# A minibinder against the flagellar export protein FliJ

The target, FliJ from Notoacmeibacter: MIATLSRLRAQREQERDRLRILLMGVEREMDEIESLIARDNQSLDRFVGMIGKRRGALREQAESLRESIKALSLDLKREERWMDNIRDDQRRAEHESATLAREEDLANRLSSDDI

The starting binder, 68 residues long: SKAAIRRYLEGDPEIRDIRADLERAGKGQDFEDMLSAVVSQADSSGSSLPEAKEQFLVLHRIFEPDQQ

Backbone model:
Amino acid sequence: MIATLSRLRAQREQERDRLRILLMGVEREMDEIESLIARDNQSLDRFVGMIGKRRGALREQAESLRESIKALSLDLKREERWMDNIRDDQRRAEHESATLAREEDLANRLSSDDI
Amino acid sequence: SKAAIRRYLEGDPEIRDIRADLERAGKGQDFEDMLSAVVSQADSSGSSLPEAKEQFLVLHRIFEPDQQ
Repeated sequence: MIATLSRLRAQREQERDRLRILLMGVEREMDEIESLIARDNQSLDRFVGMIGKRRGALREQAESLRESIKALSLDLKREERWMDNIRDDQRRAEHESATLAREEDLANRLSSDDI
Repeated sequence: SKAAIRRYLEGDPEIRDIRADLERAGKGQDFEDMLSAVVSQADSSGSSLPEAKEQFLVLHRIFEPDQQ
């Protein structure tokens, strides 16, 4: 169970890291385009439609990436809680086993004590 | 000047590679259109030569985003 959850978490972490790298690239390109068009002149008039289309596509891509990253981050947080709960259950079971072993030892000593 | 900006960009190895790729794809006029637009903009805005190069690279990326 823990090994399977750890493997799933690792896969989600890798996907989140990949998406973060893609988002950084999208945000960089958006910043570069904003710098390009911030100049107040008409030299780029022929390319205005193309620039606008690219800006819109990048904004949509950034929003989609941010949503996917958020969803993966919530999944990872939930999986961490599940793994913590399993570890807590294991610790409780170990404590109960140690207590029962101590009680069994005591009972054995009392029953074998014939004086 | 526009002439100085154009000379700088045409001599740049990265931009020369872009020109060769676009000419090979039959898009030599698109390269010239982008170059002329950037030269005019950089001249009008008082851009440095490195800034003019950045403007060209950004415009080219918009023109051909799938070639990165």

The site comprised two helical stretches of the target and the loop between them, Ala38 to Leu44. The target's Ile33, Leu36, Leu44, Phe47, Met50 and Ile51 formed a hydrophobic patch, bordered by Glu29, Glu32, Arg39, Arg46 and Arg54. The binder lay against it with helices 3 and 4. Nothing here was measured; all structures and outcomes are predictions.

Each mutant was made from the current lead, initially the starting design, and compared with it.

## Around the target's Leu36

The first mutant had tyrosine in place of the binder's Gln55, which rested against the target's Leu36 and Arg39. Once tyrosine was introduced, the predicted interaction weakened sharply. The binder could not be placed reliably, so crowding by the ring was only a plausible explanation.

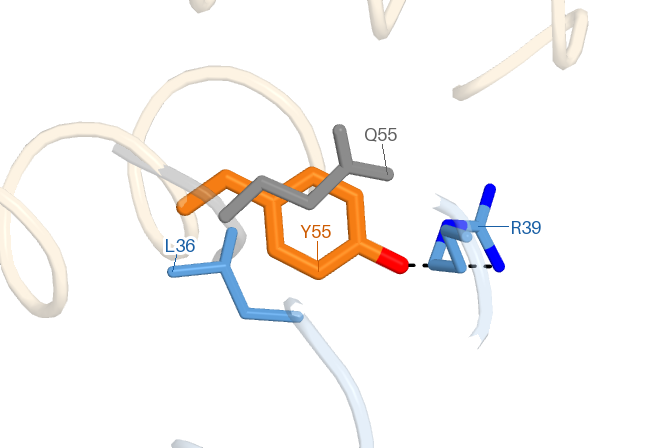
Tyrosine (orange) in place of the binder's Gln55 (gray), with the target's Leu36 and Arg39 in blue. Each close-up shows one of several predicted models, with close polar atoms joined by dashes; some don't hold up in repeat predictions, and the text doesn't count them.

Next came tryptophan in place of both Ser45 and Gln55 of the binder, which shared contact with the target's Arg39. The computed binding outlook was much poorer, with no dependable model of the complex. This fitted a dislike of bulk at position 55, although the two substitutions could not be separated.

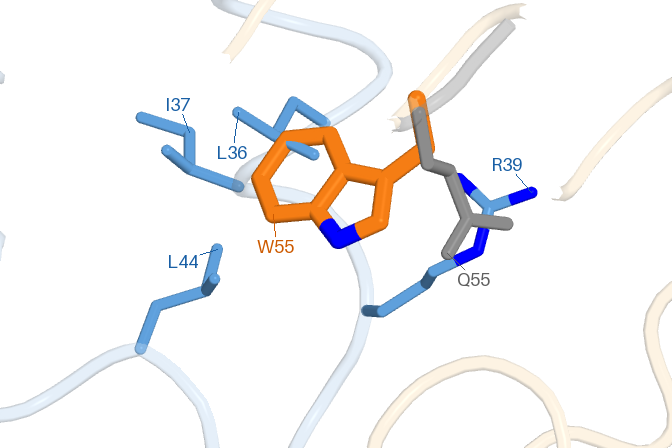
Tryptophan in place of Gln55, laid onto the earlier design's pose beside the target's Leu36, Ile37, Arg39 and Leu44.

The binder's Val58 sat among the target's Glu32, Ile33 and Leu36. Phenylalanine in its place greatly weakened predicted binding and left the docking uncertain. Valine probably occupied a space too small for a ring.

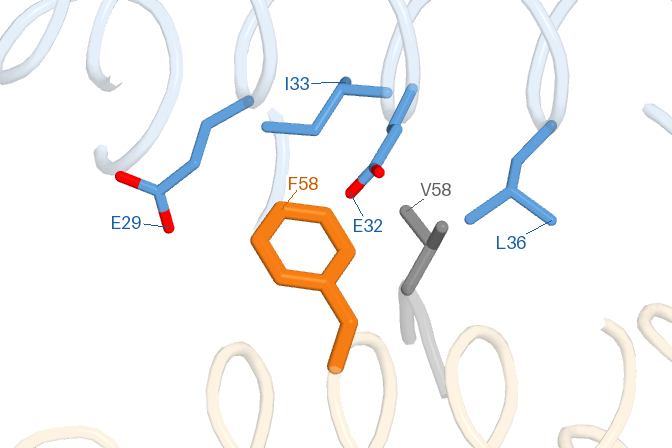
Phenylalanine in place of Val58, with the target's Glu29, Glu32, Ile33 and Leu36.

## The charged borders

Glutamate in place of the binder's Asp33 lengthened a side chain that formed a salt bridge with the target's Arg46. With this substitution, the modelled interaction persisted essentially unaltered. Glutamate made the same bridge, suggesting that either length could reach.

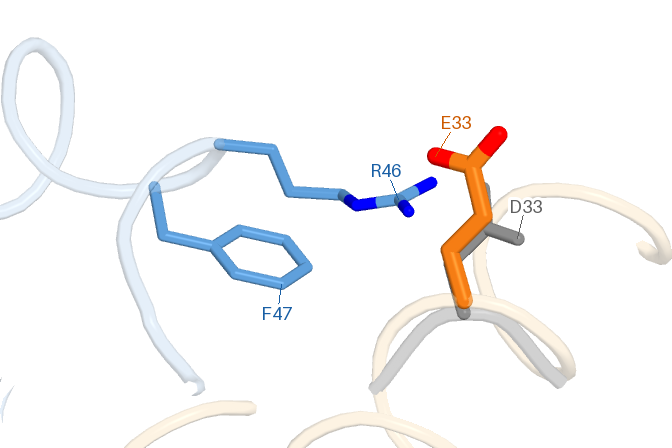
Glutamate in place of Asp33, with the target's Arg46 and Phe47.

Alanine in place of the binder's Arg61 removed a side chain that leaned on the target's Glu29 and paired with its Glu32. The predicted outlook was neutral, and the starting design remained the current lead. Alanine made no lasting contact, so the bridge apparently added little, as is common for ion pairs exposed to water.

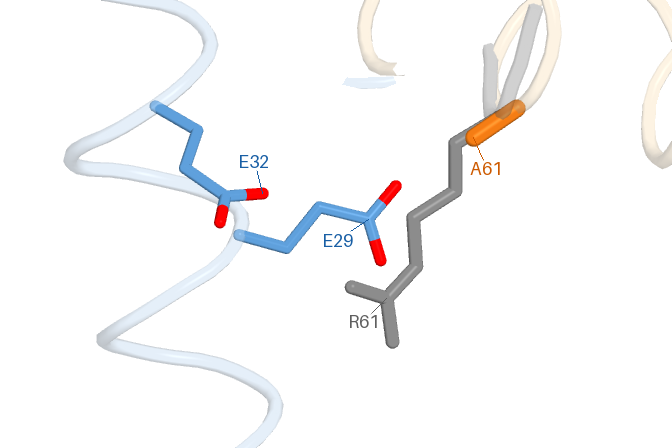
Alanine in place of Arg61, with the target's Glu29 and Glu32.

## The target's loop and its flanks

Arginine in place of the binder's Ser45, which touched the target's Arg39, strengthened predicted binding, and this mutant became the current lead. The new arginine hydrogen-bonded to the backbone of the target's Ser35, Leu36 and Ala38, while the binder's Gln41 lost contact with the target's Arg39. Carbonyls at the end of a helix are good partners for a guanidinium group, which probably outweighed the like charge nearby.

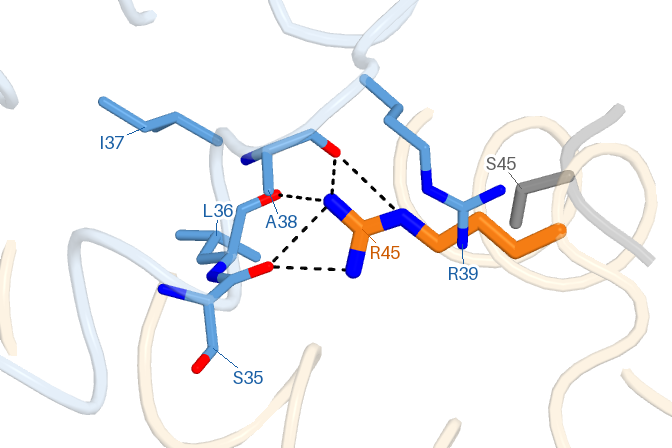
Arginine in place of Ser45, with the target's Ser35 through Arg39.

The binder's Ala37 only grazed the target's Ser43, Leu44 and Phe47. Once serine took its place, the computed interaction weakened. Serine gained a hydrogen bond to the backbone of the target's Ser43, but in this setting that may not have repaid the cost of stripping water from a hydroxyl.

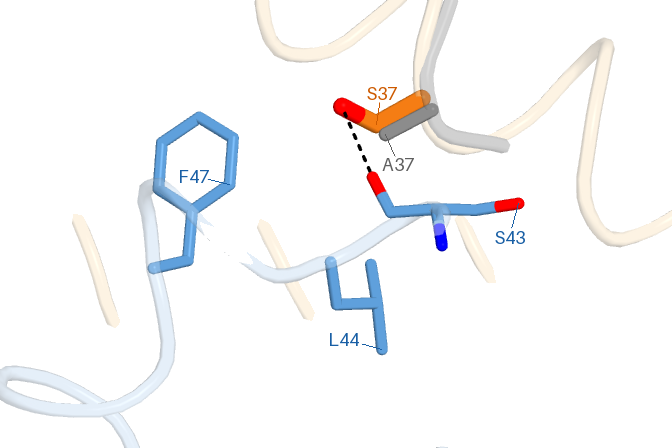
Serine in place of Ala37, with the target's Ser43, Leu44 and Phe47.

Another mutant combined tyrosine in place of the binder's Asp33 with leucine in place of its Val58. The aspartate had contacted the target's Arg46 and Phe47, and the valine its Glu32, Ile33 and Leu36. The predicted outlook was far worse, and no convincing bound arrangement emerged. Crowding at position 58 would agree with the phenylalanine result, but tyrosine could also have contributed.

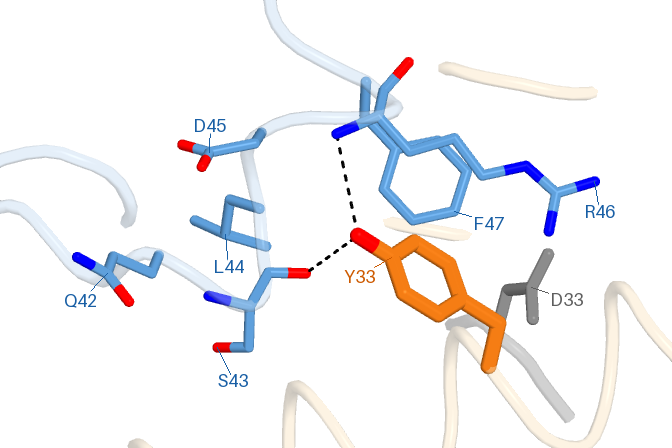
Tyrosine in place of Asp33, with the target's Gln42 through Phe47.

In the current lead, Arg45 held the target's backbone and Arg61 bridged to the target's Glu29 and Glu32. Lysine in place of both arginines greatly weakened modelled binding. The backbone bonds and bridges disappeared, leaving Lys45 against the target's Arg39 and Lys61 against its Glu29. Since alanine had been tolerated at position 61, the likelier cause lay at 45, where positive charge alone seemed insufficient.

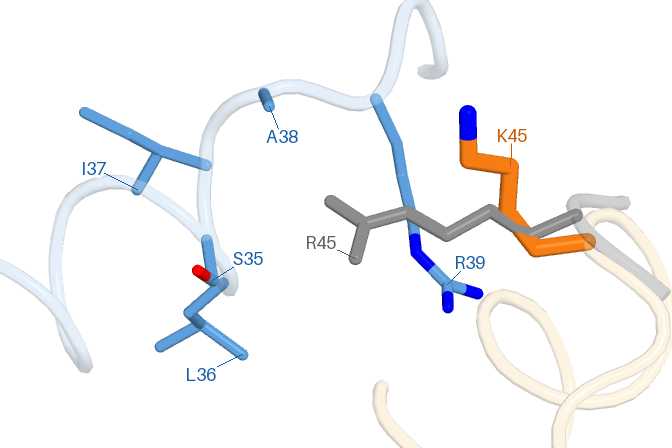
Lysine in place of Arg45, with the target's Ser35 through Arg39.

## From the target's Leu44 to its Arg54

Leucine in place of the binder's Gln41 came together with tyrosine in place of its Phe63. The glutamine had hydrogen-bonded to the backbone of the target's Leu36, and the phenylalanine had rested on the target's Met50. Once both were introduced, the predicted interaction strengthened, and the pair was carried forward.

Leu41 packed against the target's Leu44, and Tyr63 stayed on its Met50. The binder's Arg45 gained a bond to the backbone of the target's Arg39, and the binder's Asp66 reached the target's Met50 and paired with its Lys53. Meanwhile, the binder's Asp33 and Leu59 lost touch with the target's Phe47 and Leu36, respectively. Better hydrophobic packing and some resettling could explain the gain, but neither substitution was tested alone.

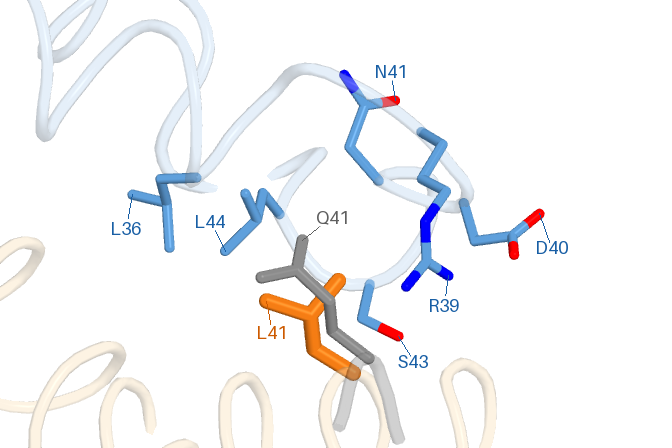
Leucine in place of Gln41, with the target's Leu36, Arg39, Asn41 and Leu44.

The binder's Pro65, in helix 4, made only glancing contact with the target's Arg54. With alanine in its place, the computed outlook was favorable, and this mutant became the current lead. Ala65 settled against that arginine, perhaps because removing proline allowed a more regular helix.

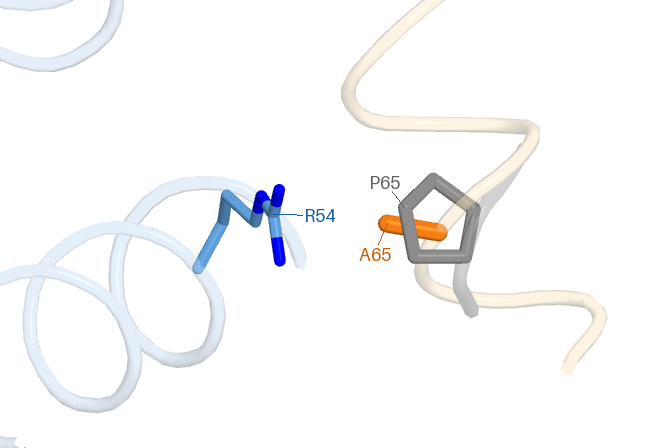
Alanine in place of Pro65, with the target's Arg54.

## Along the binder's helix 4

Asparagine in place of the binder's Gln55, which now lay against the target's Leu36, left predicted binding about the same and was not kept. The shorter amide preserved that contact, suggesting that this position accepted trimming more readily than added bulk.

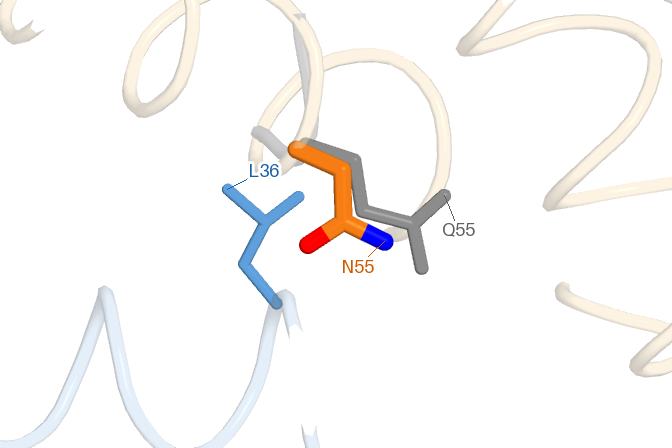
Asparagine in place of Gln55, with the target's Leu36.

The binder's Arg61 still touched the target's Glu29 and bridged to its Glu32. Once asparagine stood in its place, the modelled interaction was much as before, and the current lead stayed. Asparagine hydrogen-bonded to the target's Glu29, and the salt bridge again appeared dispensable.

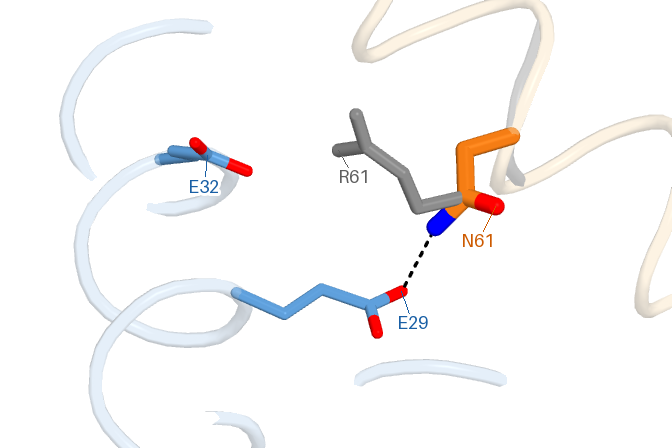
Asparagine in place of Arg61, with the target's Glu29 and Glu32.

Glycine in place of the binder's Ala37 was paired with glutamate in place of its Ile62. By now the alanine made a backbone hydrogen bond to the target's Ser43 and touched its Phe47, while the isoleucine nestled among the target's Ile33, Met50, Ile51 and Arg54. The predicted outlook was strongly negative, with no trustworthy placement of the binder. Burying a carboxylate would be costly, and glycine could have loosened helix 3; either or both might have been responsible.

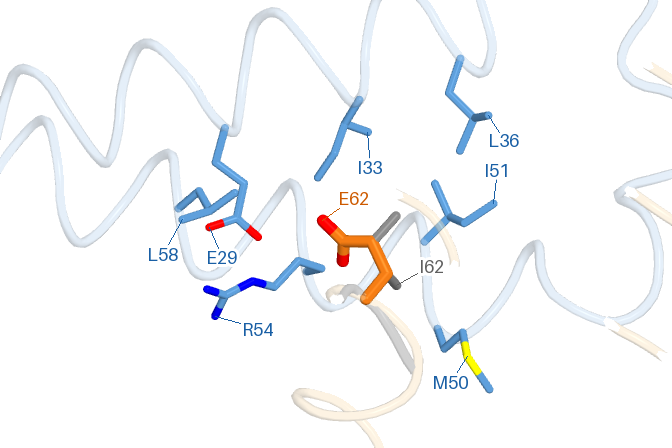
Glutamate in place of Ile62, laid onto the earlier design's pose among the target's Ile33, Met50, Ile51 and Arg54.

## Along the binder's helix 3

Leucine in place of the binder's Asp33, the salt-bridge partner of the target's Arg46, left computed binding roughly unchanged and was not adopted. Leucine still lay along the arginine, although the bridge was gone, as was the bond from the binder's Ala37 to the target's Ser43. Nonpolar contact seemed to serve about as well as charge here.

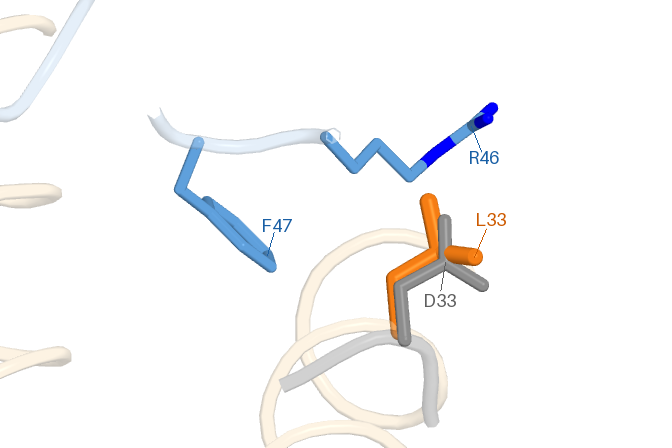
Leucine in place of Asp33, with the target's Arg46 and Phe47.

The next mutant had alanine in place of the binder's Leu41, which touched the target's Asn41 and Leu44, and leucine in place of the binder's Arg61, which engaged the target's Glu29 and Glu32. With both introduced, the predicted interaction weakened. Ala41 merely brushed the target's Ser43, and Leu61 retained contact with its Glu29. The binder's Ala37 and Arg45 also lost hydrogen bonds to the target's Ser43 and Ser35, respectively. Given the earlier tolerance at position 61, lost packing at 41 was the more probable cause.

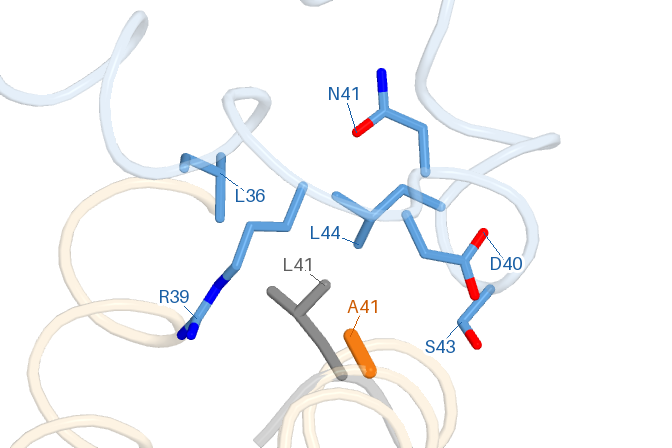
Alanine in place of Leu41, with the target's Asn41, Ser43 and Leu44.

Serine in place of the binder's Ala37 was then combined with aspartate in place of its Ser40. The alanine had contacted the target's Ser43 and Phe47, whereas Ser40 scarcely reached the former. The computed outlook was neutral, and the current lead was retained. Ser37 kept alanine's contacts and added a bond to the backbone of the target's Ser43, while Asp40 remained peripheral. The contacts did not explain why serine was tolerated this time, with both the background and position 40 changed.

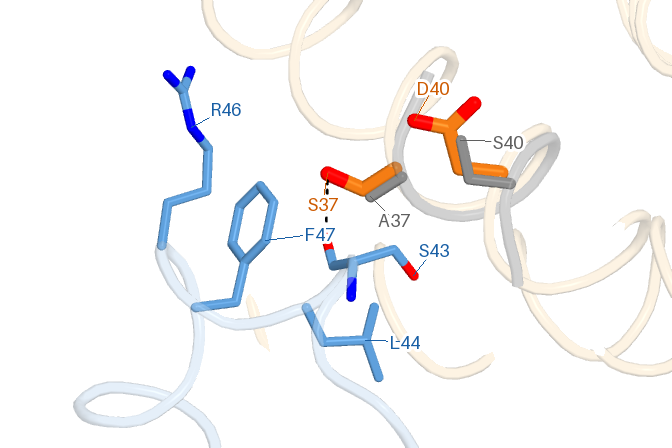
Serine in place of Ala37 and aspartate in place of Ser40, with the target's Ser43, Leu44, Arg46 and Phe47.

## The whole interface

The best design carried leucine in place of Gln41, arginine in place of Ser45, tyrosine in place of Phe63 and alanine in place of Pro65. It ranked far above the start in the predictions, with a confidently modelled interface.

Its sequence: SKAAIRRYLEGDPEIRDIRADLERAGKGQDFEDMLSAVVSLADSRGSSLPEAKEQFLVLHRIYEADQQ

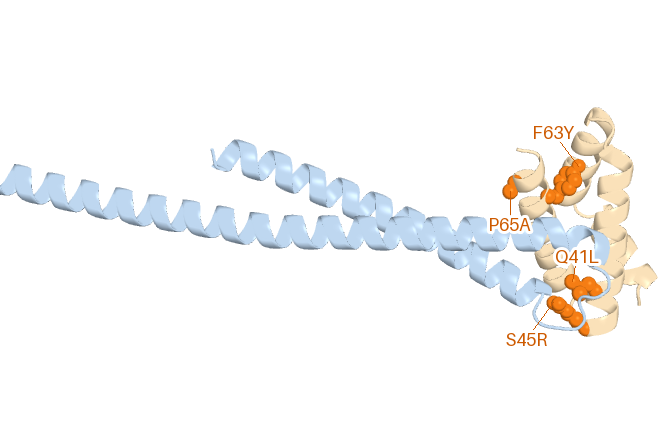
The final complex, with the target pale blue, the binder pale orange and side chains that differ from the start as orange spheres.

The predictions favored a binder that covered the target's hydrophobic patch with closely fitted side chains: compact Val58 and nonpolar Ile62, with Met34 and Leu59, neither of them varied, against the target's Phe47. Near the target's loop, they favored arginine at binder position 45 for backbone hydrogen bonds and leucine at 41 for packing, the latter introduced together with Tyr63. Alanine suited binder positions 37 and 65.

The salt bridges from binder positions 33 and 61 appeared negotiable. The changes to avoid were aromatic bulk at 55 or 58 and, on the less certain evidence of paired substitutions, lysine at 45, a small side chain at 41, and a negative charge at 62 combined with glycine at 37.